The target, an SCP2 domain-containing protein from Actinomycetota: MNDTRTIQFRVVMAKNDERVDGPDDADTVATIAKADAAMDPTVAFMRGKLKITGPTGPLFDALSSGRAAEVIARLLAG

The starting binder, a nanobody: EVQLQASGGGFVQPGGSLRLSCAASGATSGLVIAGWFRQAPGKEREFVSAILNYRTEKHYYADSVKGRFTISRDNSKNTVYLQMNSLRAEDTATYYCAWVKLGSDGEGYSYWGQGTQVTVSS

The two are predicted to dock like this:
Amino acid sequence: MNDTRTIQFRVVMAKNDERVDGPDDADTVATIAKADAAMDPTVAFMRGKLKITGPTGPLFDALSSGRAAEVIARLLAG
Amino acid sequence: EVQLQASGGGFVQPGGSLRLSCAASGATSGLVIAGWFRQAPGKEREFVSAILNYRTEKHYYADSVKGRFTISRDNSKNTVYLQMNSLRAEDTATYYCAWVKLGSDGEGYSYWGQGTQVTVSS
Repeated sequence: MNDTRTIQFRVVMAKNDERVDGPDDADTVATIAKADAAMDPTVAFMRGKLKITGPTGPLFDALSSGRAAEVIARLLAG
Repeated sequence: EVQLQASGGGFVQPGGSLRLSCAASGATSGLVIAGWFRQAPGKEREFVSAILNYRTEKHYYADSVKGRFTISRDNSKNTVYLQMNSLRAEDTATYYCAWVKLGSDGEGYSYWGQGTQVTVSS
């Protein structure tokens, strides 16, 4: 399955302090708080800690490929 | 449009084993995540285990159950299992299964089962 839709990830480090990867006009935006960001993002999603707007297909692609974990870990580390 | 039936709970002695099942029926194409949560009286619902089956298959466990619980899936029956070994009193809870479906529109839909009681006591 080819998913041409885009995804942006956000890690909320503090009030008014977010670290962002991906285009600002992404079809899907996935957001997680710093406190939860070390958790595997698939687990975080099922626990309601990885918040999403837009279609979920791009998220599932990123979860299954390992890209979501890689991006969120990089954003967390700075 | 997806119905979940959780079963396999019961009363067991510490150190014993139980196997939980969660069968999905109805419009089941596109089921990509299945998992188990549990809730003890007066406590928040907590994550136990999950299986992601989207392009690849990945298994997830809460630290408190690693090495004791095993999640598996039988795709021919749309059923997820939780094998629980070396049970302890603190595993006592109502166990809930959940499934996440990726719809043809690209949206995710979550479904929850009724729950099955697991009681571990001497």

The site is largely helical. Target F45, M46, F60 and L63 offer hydrophobic surface to binder V32, I33, F37 and L52. The binder's CDR2 loop also meets the polar target residues D61 and S64, its framework lies against target T42, V43 and R47, and its CDR3 backbone hydrogen-bonds to target T56.

Numbering is sequential along each chain, not by an antibody scheme. All structures and effects on binding here are a model's presumably reasonable guesses, not measurements. Each mutant is made from, and compared with, the best design so far, called the incumbent.

## Mutant 1: Y54->L

With Y54->L in CDR2, predicted affinity is far lower. The tyrosine lies against target F60, D61 and S64, and its backbone hydrogen-bonds to that serine. The leucine mutant cannot be placed reliably on the target, so there are no new contacts to explain the loss.

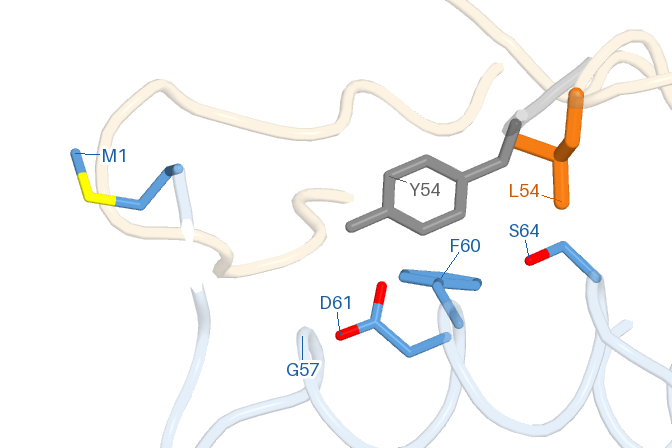
Y54->L, with the old side chain gray, the new one orange, and target residues including F60, D61 and S64 blue. Dashes in these pictures mark polar contacts in a single prediction; the text goes by what most predictions agree on, which may be fewer bonds.

## Mutant 2: Y54->M

The Y54->M mutant is predicted to bind more weakly. Methionine still reaches target F60 and S64, but the contact with target D61 and the backbone hydrogen bond are gone. A flexible, nonpolar chain apparently replaces only part of what the ring provides.

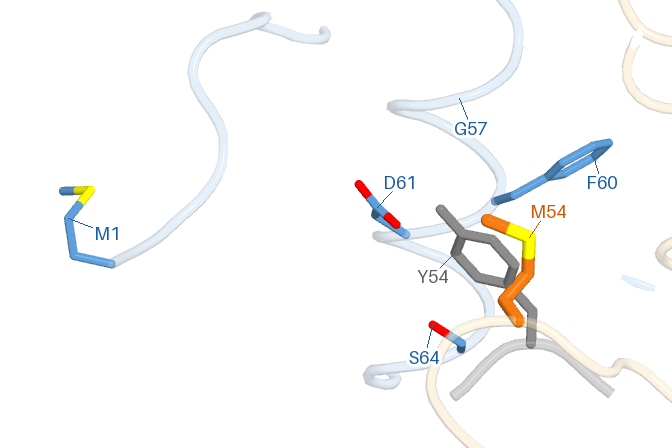
Y54->M beside target G57, F60, D61 and S64.

## Mutant 3: G108->S

G108->S, in CDR3, raises predicted affinity, and this mutant becomes the incumbent. Glycine offers just a backbone hydrogen bond to target T56, whereas serine rests against both target T56 and F60. A small side chain plausibly fills space at the edge of the hydrophobic patch and may also make the loop less floppy.

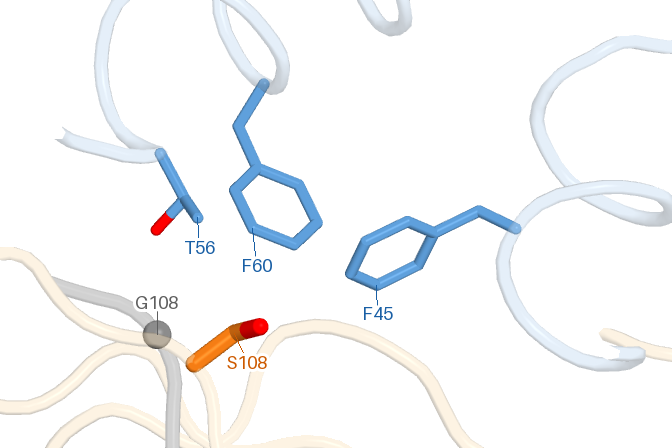
G108->S with target F45, T56 and F60.

## Mutant 4: L52->Y

Predicted affinity is lower after L52->Y in CDR2. In the incumbent, leucine nestles among target T42, F60, L63 and S64. Tyrosine keeps touching target F60 and hydrogen-bonds to its backbone and to target S64, but leaves the other two. Binder Y54 also stops packing against that serine. The new polar bonds do not seem to repay the lost fit.

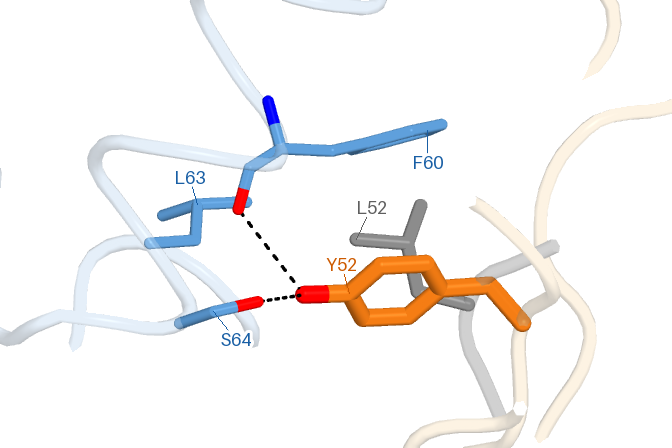
L52->Y near target F60, L63 and S64, with the old binder laid onto the new pose.

## Mutant 5: Y54->K

Y54->K gives a binder predicted to bind much more weakly. Lysine stays against target F60 and forms a salt bridge with target D61, but gives up both the packing and the backbone hydrogen bond at target S64. A complementary charge appears to be a poor substitute for the ring.

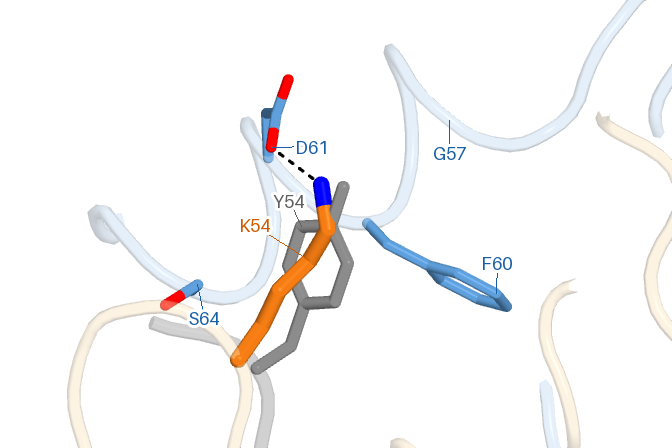
Y54->K with target G57, F60, D61 and S64.

## Mutant 6: T56->V

The CDR2 edit T56->V leaves predicted affinity about the same and is not kept. Valine has threonine's shape without its hydroxyl, and a hydrogen bond to the backbone of target S64 becomes a packing contact. Binder K58 gains a bond to the backbone of target L63, while binder Y54 loses packing against target S64. These exchanges may cancel.

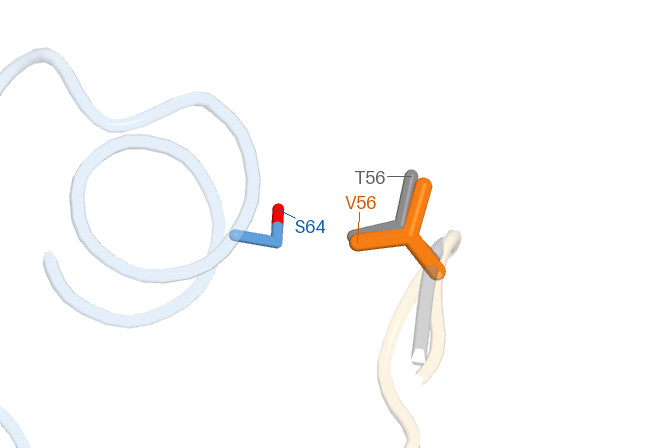
Binder T56->V next to target S64.

## Mutant 7: G106->Y

G106->Y, in CDR3, makes little difference to predicted affinity, so the incumbent stays. Glycine's backbone hydrogen-bonds to target T56. Tyrosine instead lies against target I52 and T53 and pairs its backbone with that of target G54. Binder G103 takes over the bonds to target T56, while CDR2 loses some hydrogen bonding. The loop seems able to rearrange around a large residue without net benefit.

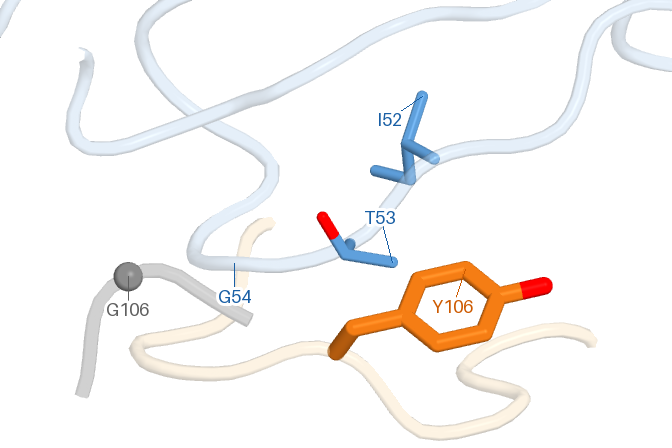
G106->Y by target I52, T53 and G54, with the old binder overlaid on the new pose.

## Mutant 8: Y54->I

Predicted affinity falls steeply with Y54->I. Isoleucine retains only target F60, losing tyrosine's packing and hydrogen bonds at target D61 and S64. Binder T56 also loses its bond to that serine's backbone. Hydrophobic contact alone looks insufficient here.

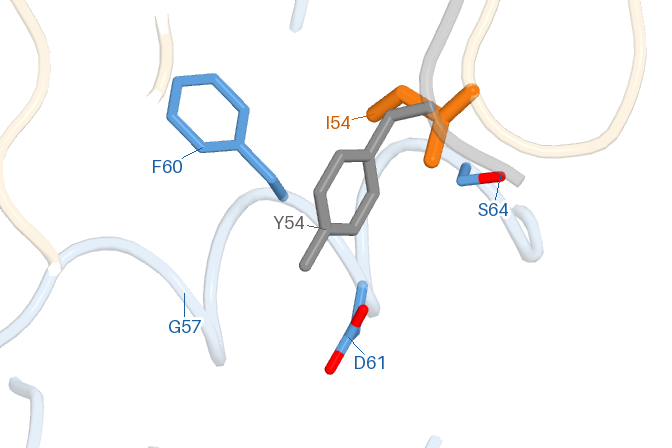
Y54->I alongside target G57, F60, D61 and S64.

## Mutant 9: L52->P

The L52->P mutant is predicted to bind far more weakly. Proline makes no lasting contact where leucine meets target T42, F60, L63 and S64. The pose shifts, separating binder V32 from target F60 and binder Y54 from target D61. Proline restricts the backbone and lacks an amide hydrogen, so it may distort CDR2 as well as remove packing.

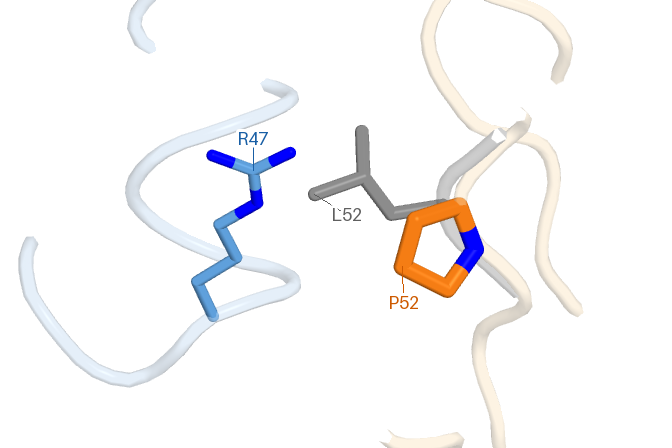
L52->P and target R47, with the old binder laid onto the new pose.

## Mutant 10: G35->Q

After G35->Q in CDR1, predicted affinity is much lower. Both residues only graze target M46, so the cause is probably indirect. Binder I33 loses target F60, and binder F37 loses target M46 and R47, although binder F47 and R55 gain packing. A long side chain replacing glycine may crowd the neighbours that cover the hydrophobic patch.

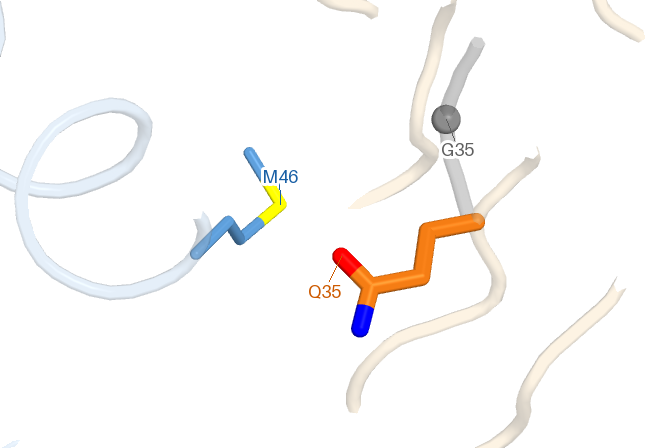
G35->Q near target M46.

## Mutant 11: L52->N

L52->N sharply lowers predicted affinity. Asparagine is close to leucine in size but polar, and of leucine's partners it merely brushes target T42. Binder Y54 also loses its backbone hydrogen bond to target S64. Together with the tyrosine and proline results, this suggests that the position needs both leucine's shape and its nonpolar character.

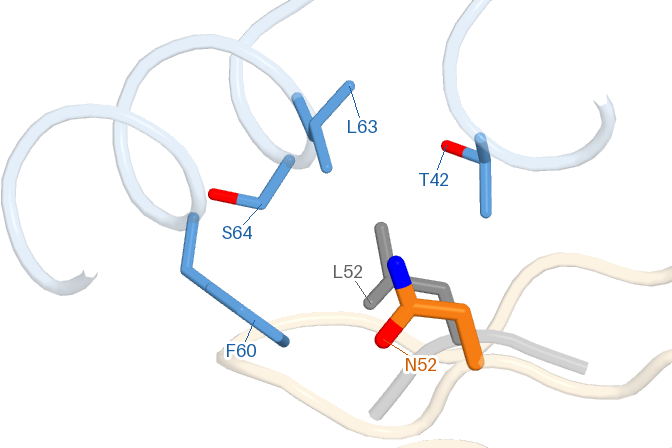
L52->N with target T42, F60, L63 and S64.

## Mutant 12: L102->S

Predicted affinity is essentially unchanged by L102->S in CDR3, and the edit is dropped. Leucine covers target T56, G57 and F60, whereas serine hardly reaches the surface. Binder V100 picks up target F60, and binder G103 replaces G106 in backbone pairing with target T56. Such compensation may explain the tolerance, despite some lost hydrogen bonds in CDR2.

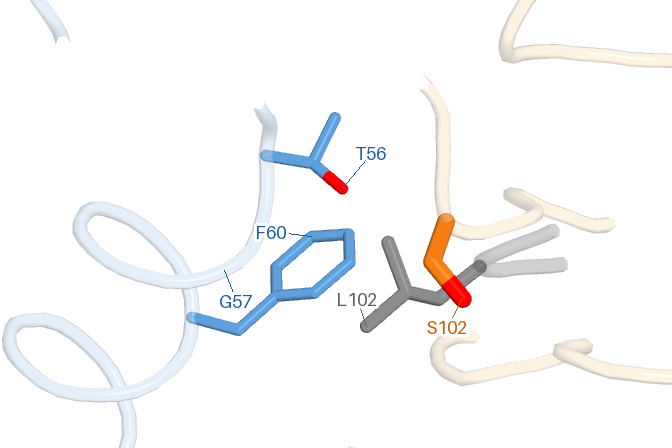
L102->S beside target T56, G57 and F60.

## Mutant 13: E107->Y + S110->D

With E107->Y + S110->D in CDR3, the binder is predicted to bind more tightly, and both edits join the incumbent. Glutamate only skims target G54 and T56, while tyrosine settles against target G54 and P55, a loop surface that suits a flat ring. Binder position 110 has no stable contact before or after. Binder S108 gains a hydrogen bond to target T56, while binder F37 and Y54 lose some packing. The tyrosine is the more visible change, but neither edit can be credited alone.

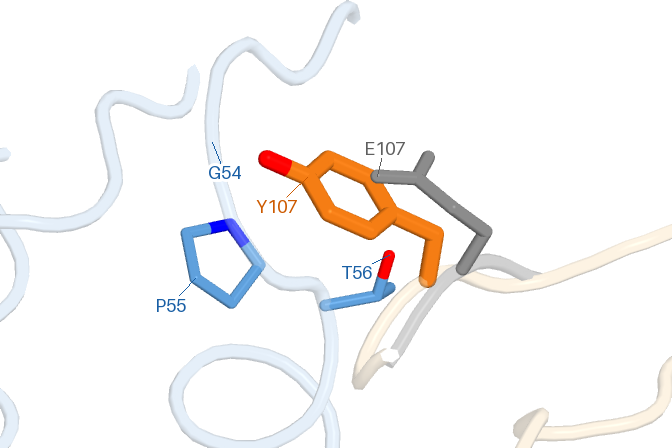
E107->Y with target G54, P55 and T56.

## Mutant 14: N53->L

Predicted affinity is higher with N53->L in CDR2, which is carried forward. Neither residue holds a contact with the target. Nearby, binder T56 takes over packing against target S64 from binder L52. The contacts do not explain the gain, though an effect on loop shape is possible.

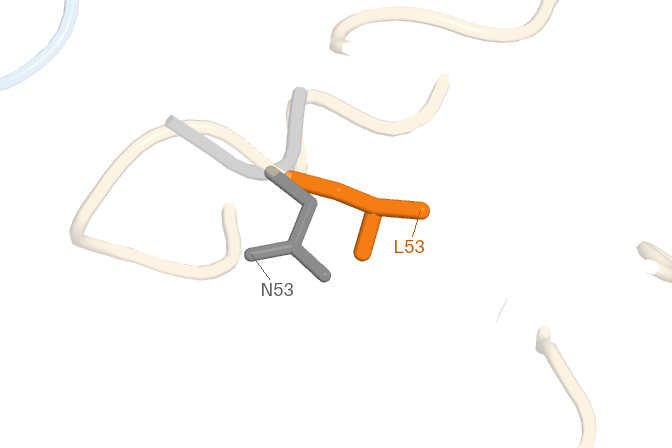
N53->L, with no target residue close enough to be drawn.

## Mutant 15: R55->N

The R55->N mutant is predicted to bind about as tightly as the incumbent, which stays. The CDR2 arginine forms a salt bridge with target D61, whereas asparagine makes only glancing contact with target D61 and S64. The bridge may be worth little, as often happens when water competes for both charges.

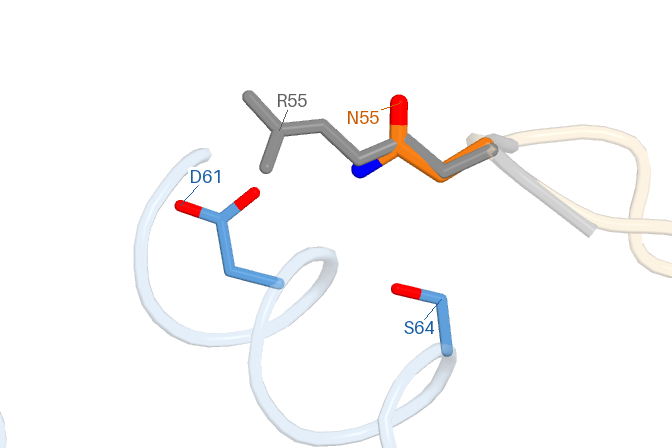
R55->N near target D61 and S64.

## Mutant 16: G106->A

G106->A lowers predicted affinity. Alanine touches target I52 but loses glycine's backbone pairing with target T56. Binder Y107 comes off target G54 and P55, and binder L102 off target G57, and gains elsewhere apparently fail to compensate. Size alone is an unlikely cause, since tyrosine is tolerated here in an earlier incumbent. Rearranging the loop may cost more now that Y107 has packing to lose.

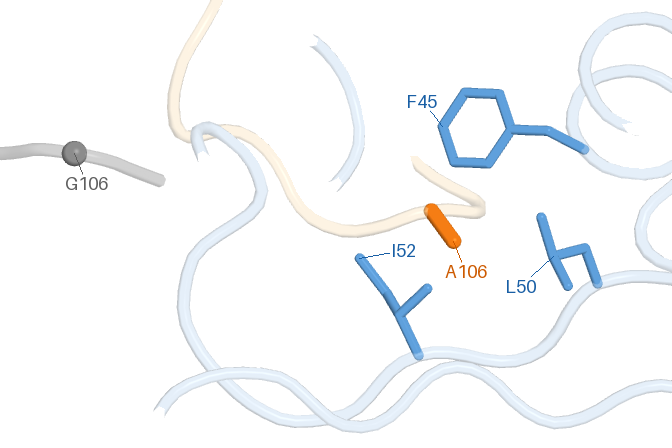
G106->A by target F45, L50 and I52, with the old binder overlaid on the new pose.

## Mutant 17: Y54->H

Predicted affinity holds roughly level with Y54->H, so tyrosine remains. Histidine preserves the packing against target F60, the hydrogen bond to target D61 and the backbone bond to target S64. Like tyrosine, it is a flat ring bearing a hydrogen-bond donor, which is probably the combination this position needs.

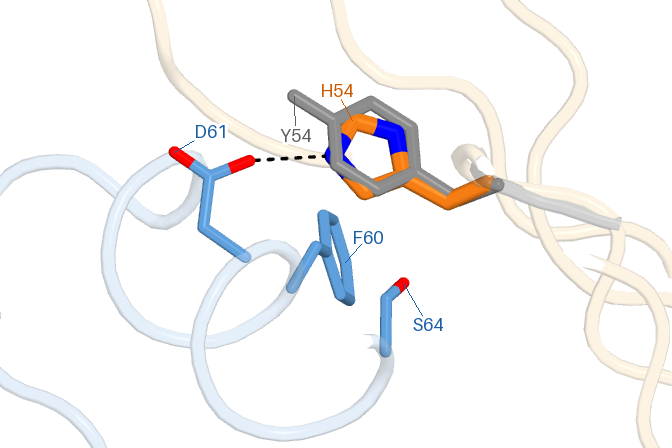
Y54->H with target F60, D61 and S64.

## Mutant 18: Y54->T

With Y54->T, the design is predicted to bind more weakly. Threonine touches only target S64, seemingly too short to span target F60 and D61 as the ring does. Binder R55 also loses its salt bridge, and binder T56 its packing against target S64. A hydroxyl without the ring appears inadequate.

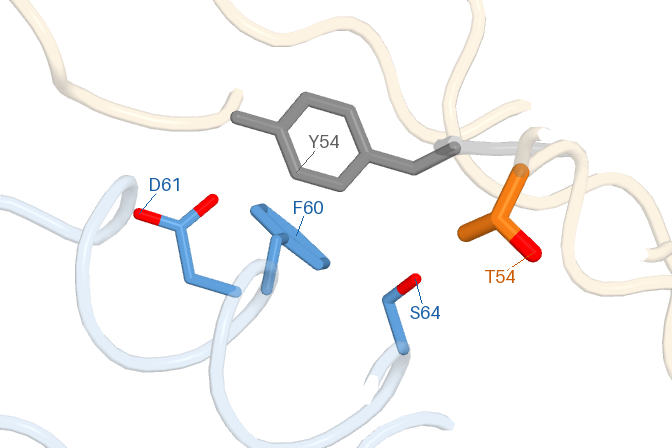
Y54->T beside target F60, D61 and S64.

## Mutant 19: T56->N + Y107->M

For T56->N + Y107->M, predicted affinity is lower. In CDR2, asparagine trades threonine's packing against target S64 for a backbone hydrogen bond to it. In CDR3, methionine keeps target G54 but loses target P55. Losing the ring against proline is a plausible cost, but the two edits cannot be separated.

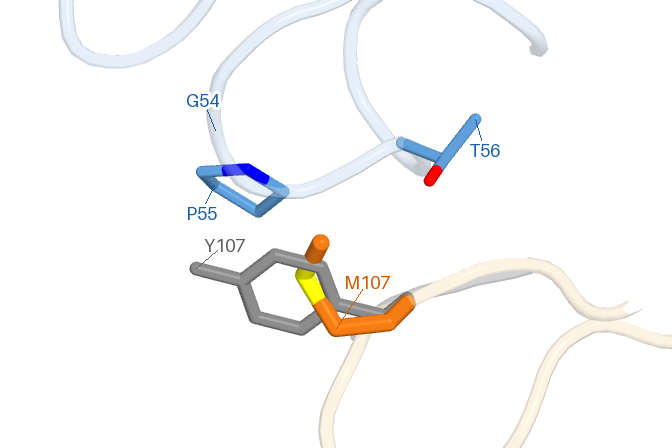
Y107->M with target G54, P55 and T56.

## The best design and what the target favors

The best design is mutant 14, which carries N53->L + E107->Y + G108->S + S110->D. It is predicted to bind far more tightly than the starting nanobody, with a confidently modelled interface.

Its sequence: EVQLQASGGGFVQPGGSLRLSCAASGATSGLVIAGWFRQAPGKEREFVSAILLYRTEKHYYADSVKGRFTISRDNSKNTVYLQMNSLRAEDTATYYCAWVKLGSDGYSYDYWGQGTQVTVSS

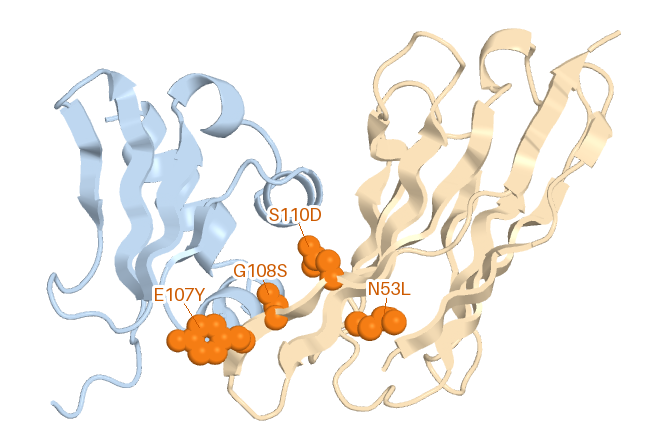
The whole final complex, with the target pale blue, the binder pale orange and side chains that differ from the start as orange spheres.

The predictions favor a binder that covers the hydrophobic patch of target F45, M46, F60 and L63 and hydrogen-bonds around its rim. Binder V32, I33, F37, L52 and V100 supply much of that cover, with framework F47 and Y60 extending it toward target V43. In CDR2, position 52 does best with leucine, and position 54 with an aromatic hydrogen-bond donor, tyrosine or histidine, that reaches both target F60 and D61.

In CDR3, the predictions favor a small serine at 108 against target T56 and F60, and tyrosine at 107 over target G54 and P55, introduced together with aspartate at 110. Leucine at binder position 53 is also favored despite making no steady contact. Binder R55, T56 and L102 each tolerate the single substitution tried.

They argue against nonaromatic residues at binder position 54, against tyrosine, asparagine or proline at 52, against a side chain as large as glutamine at 35, and against changes at 106 that pull binder Y107 off the target loop.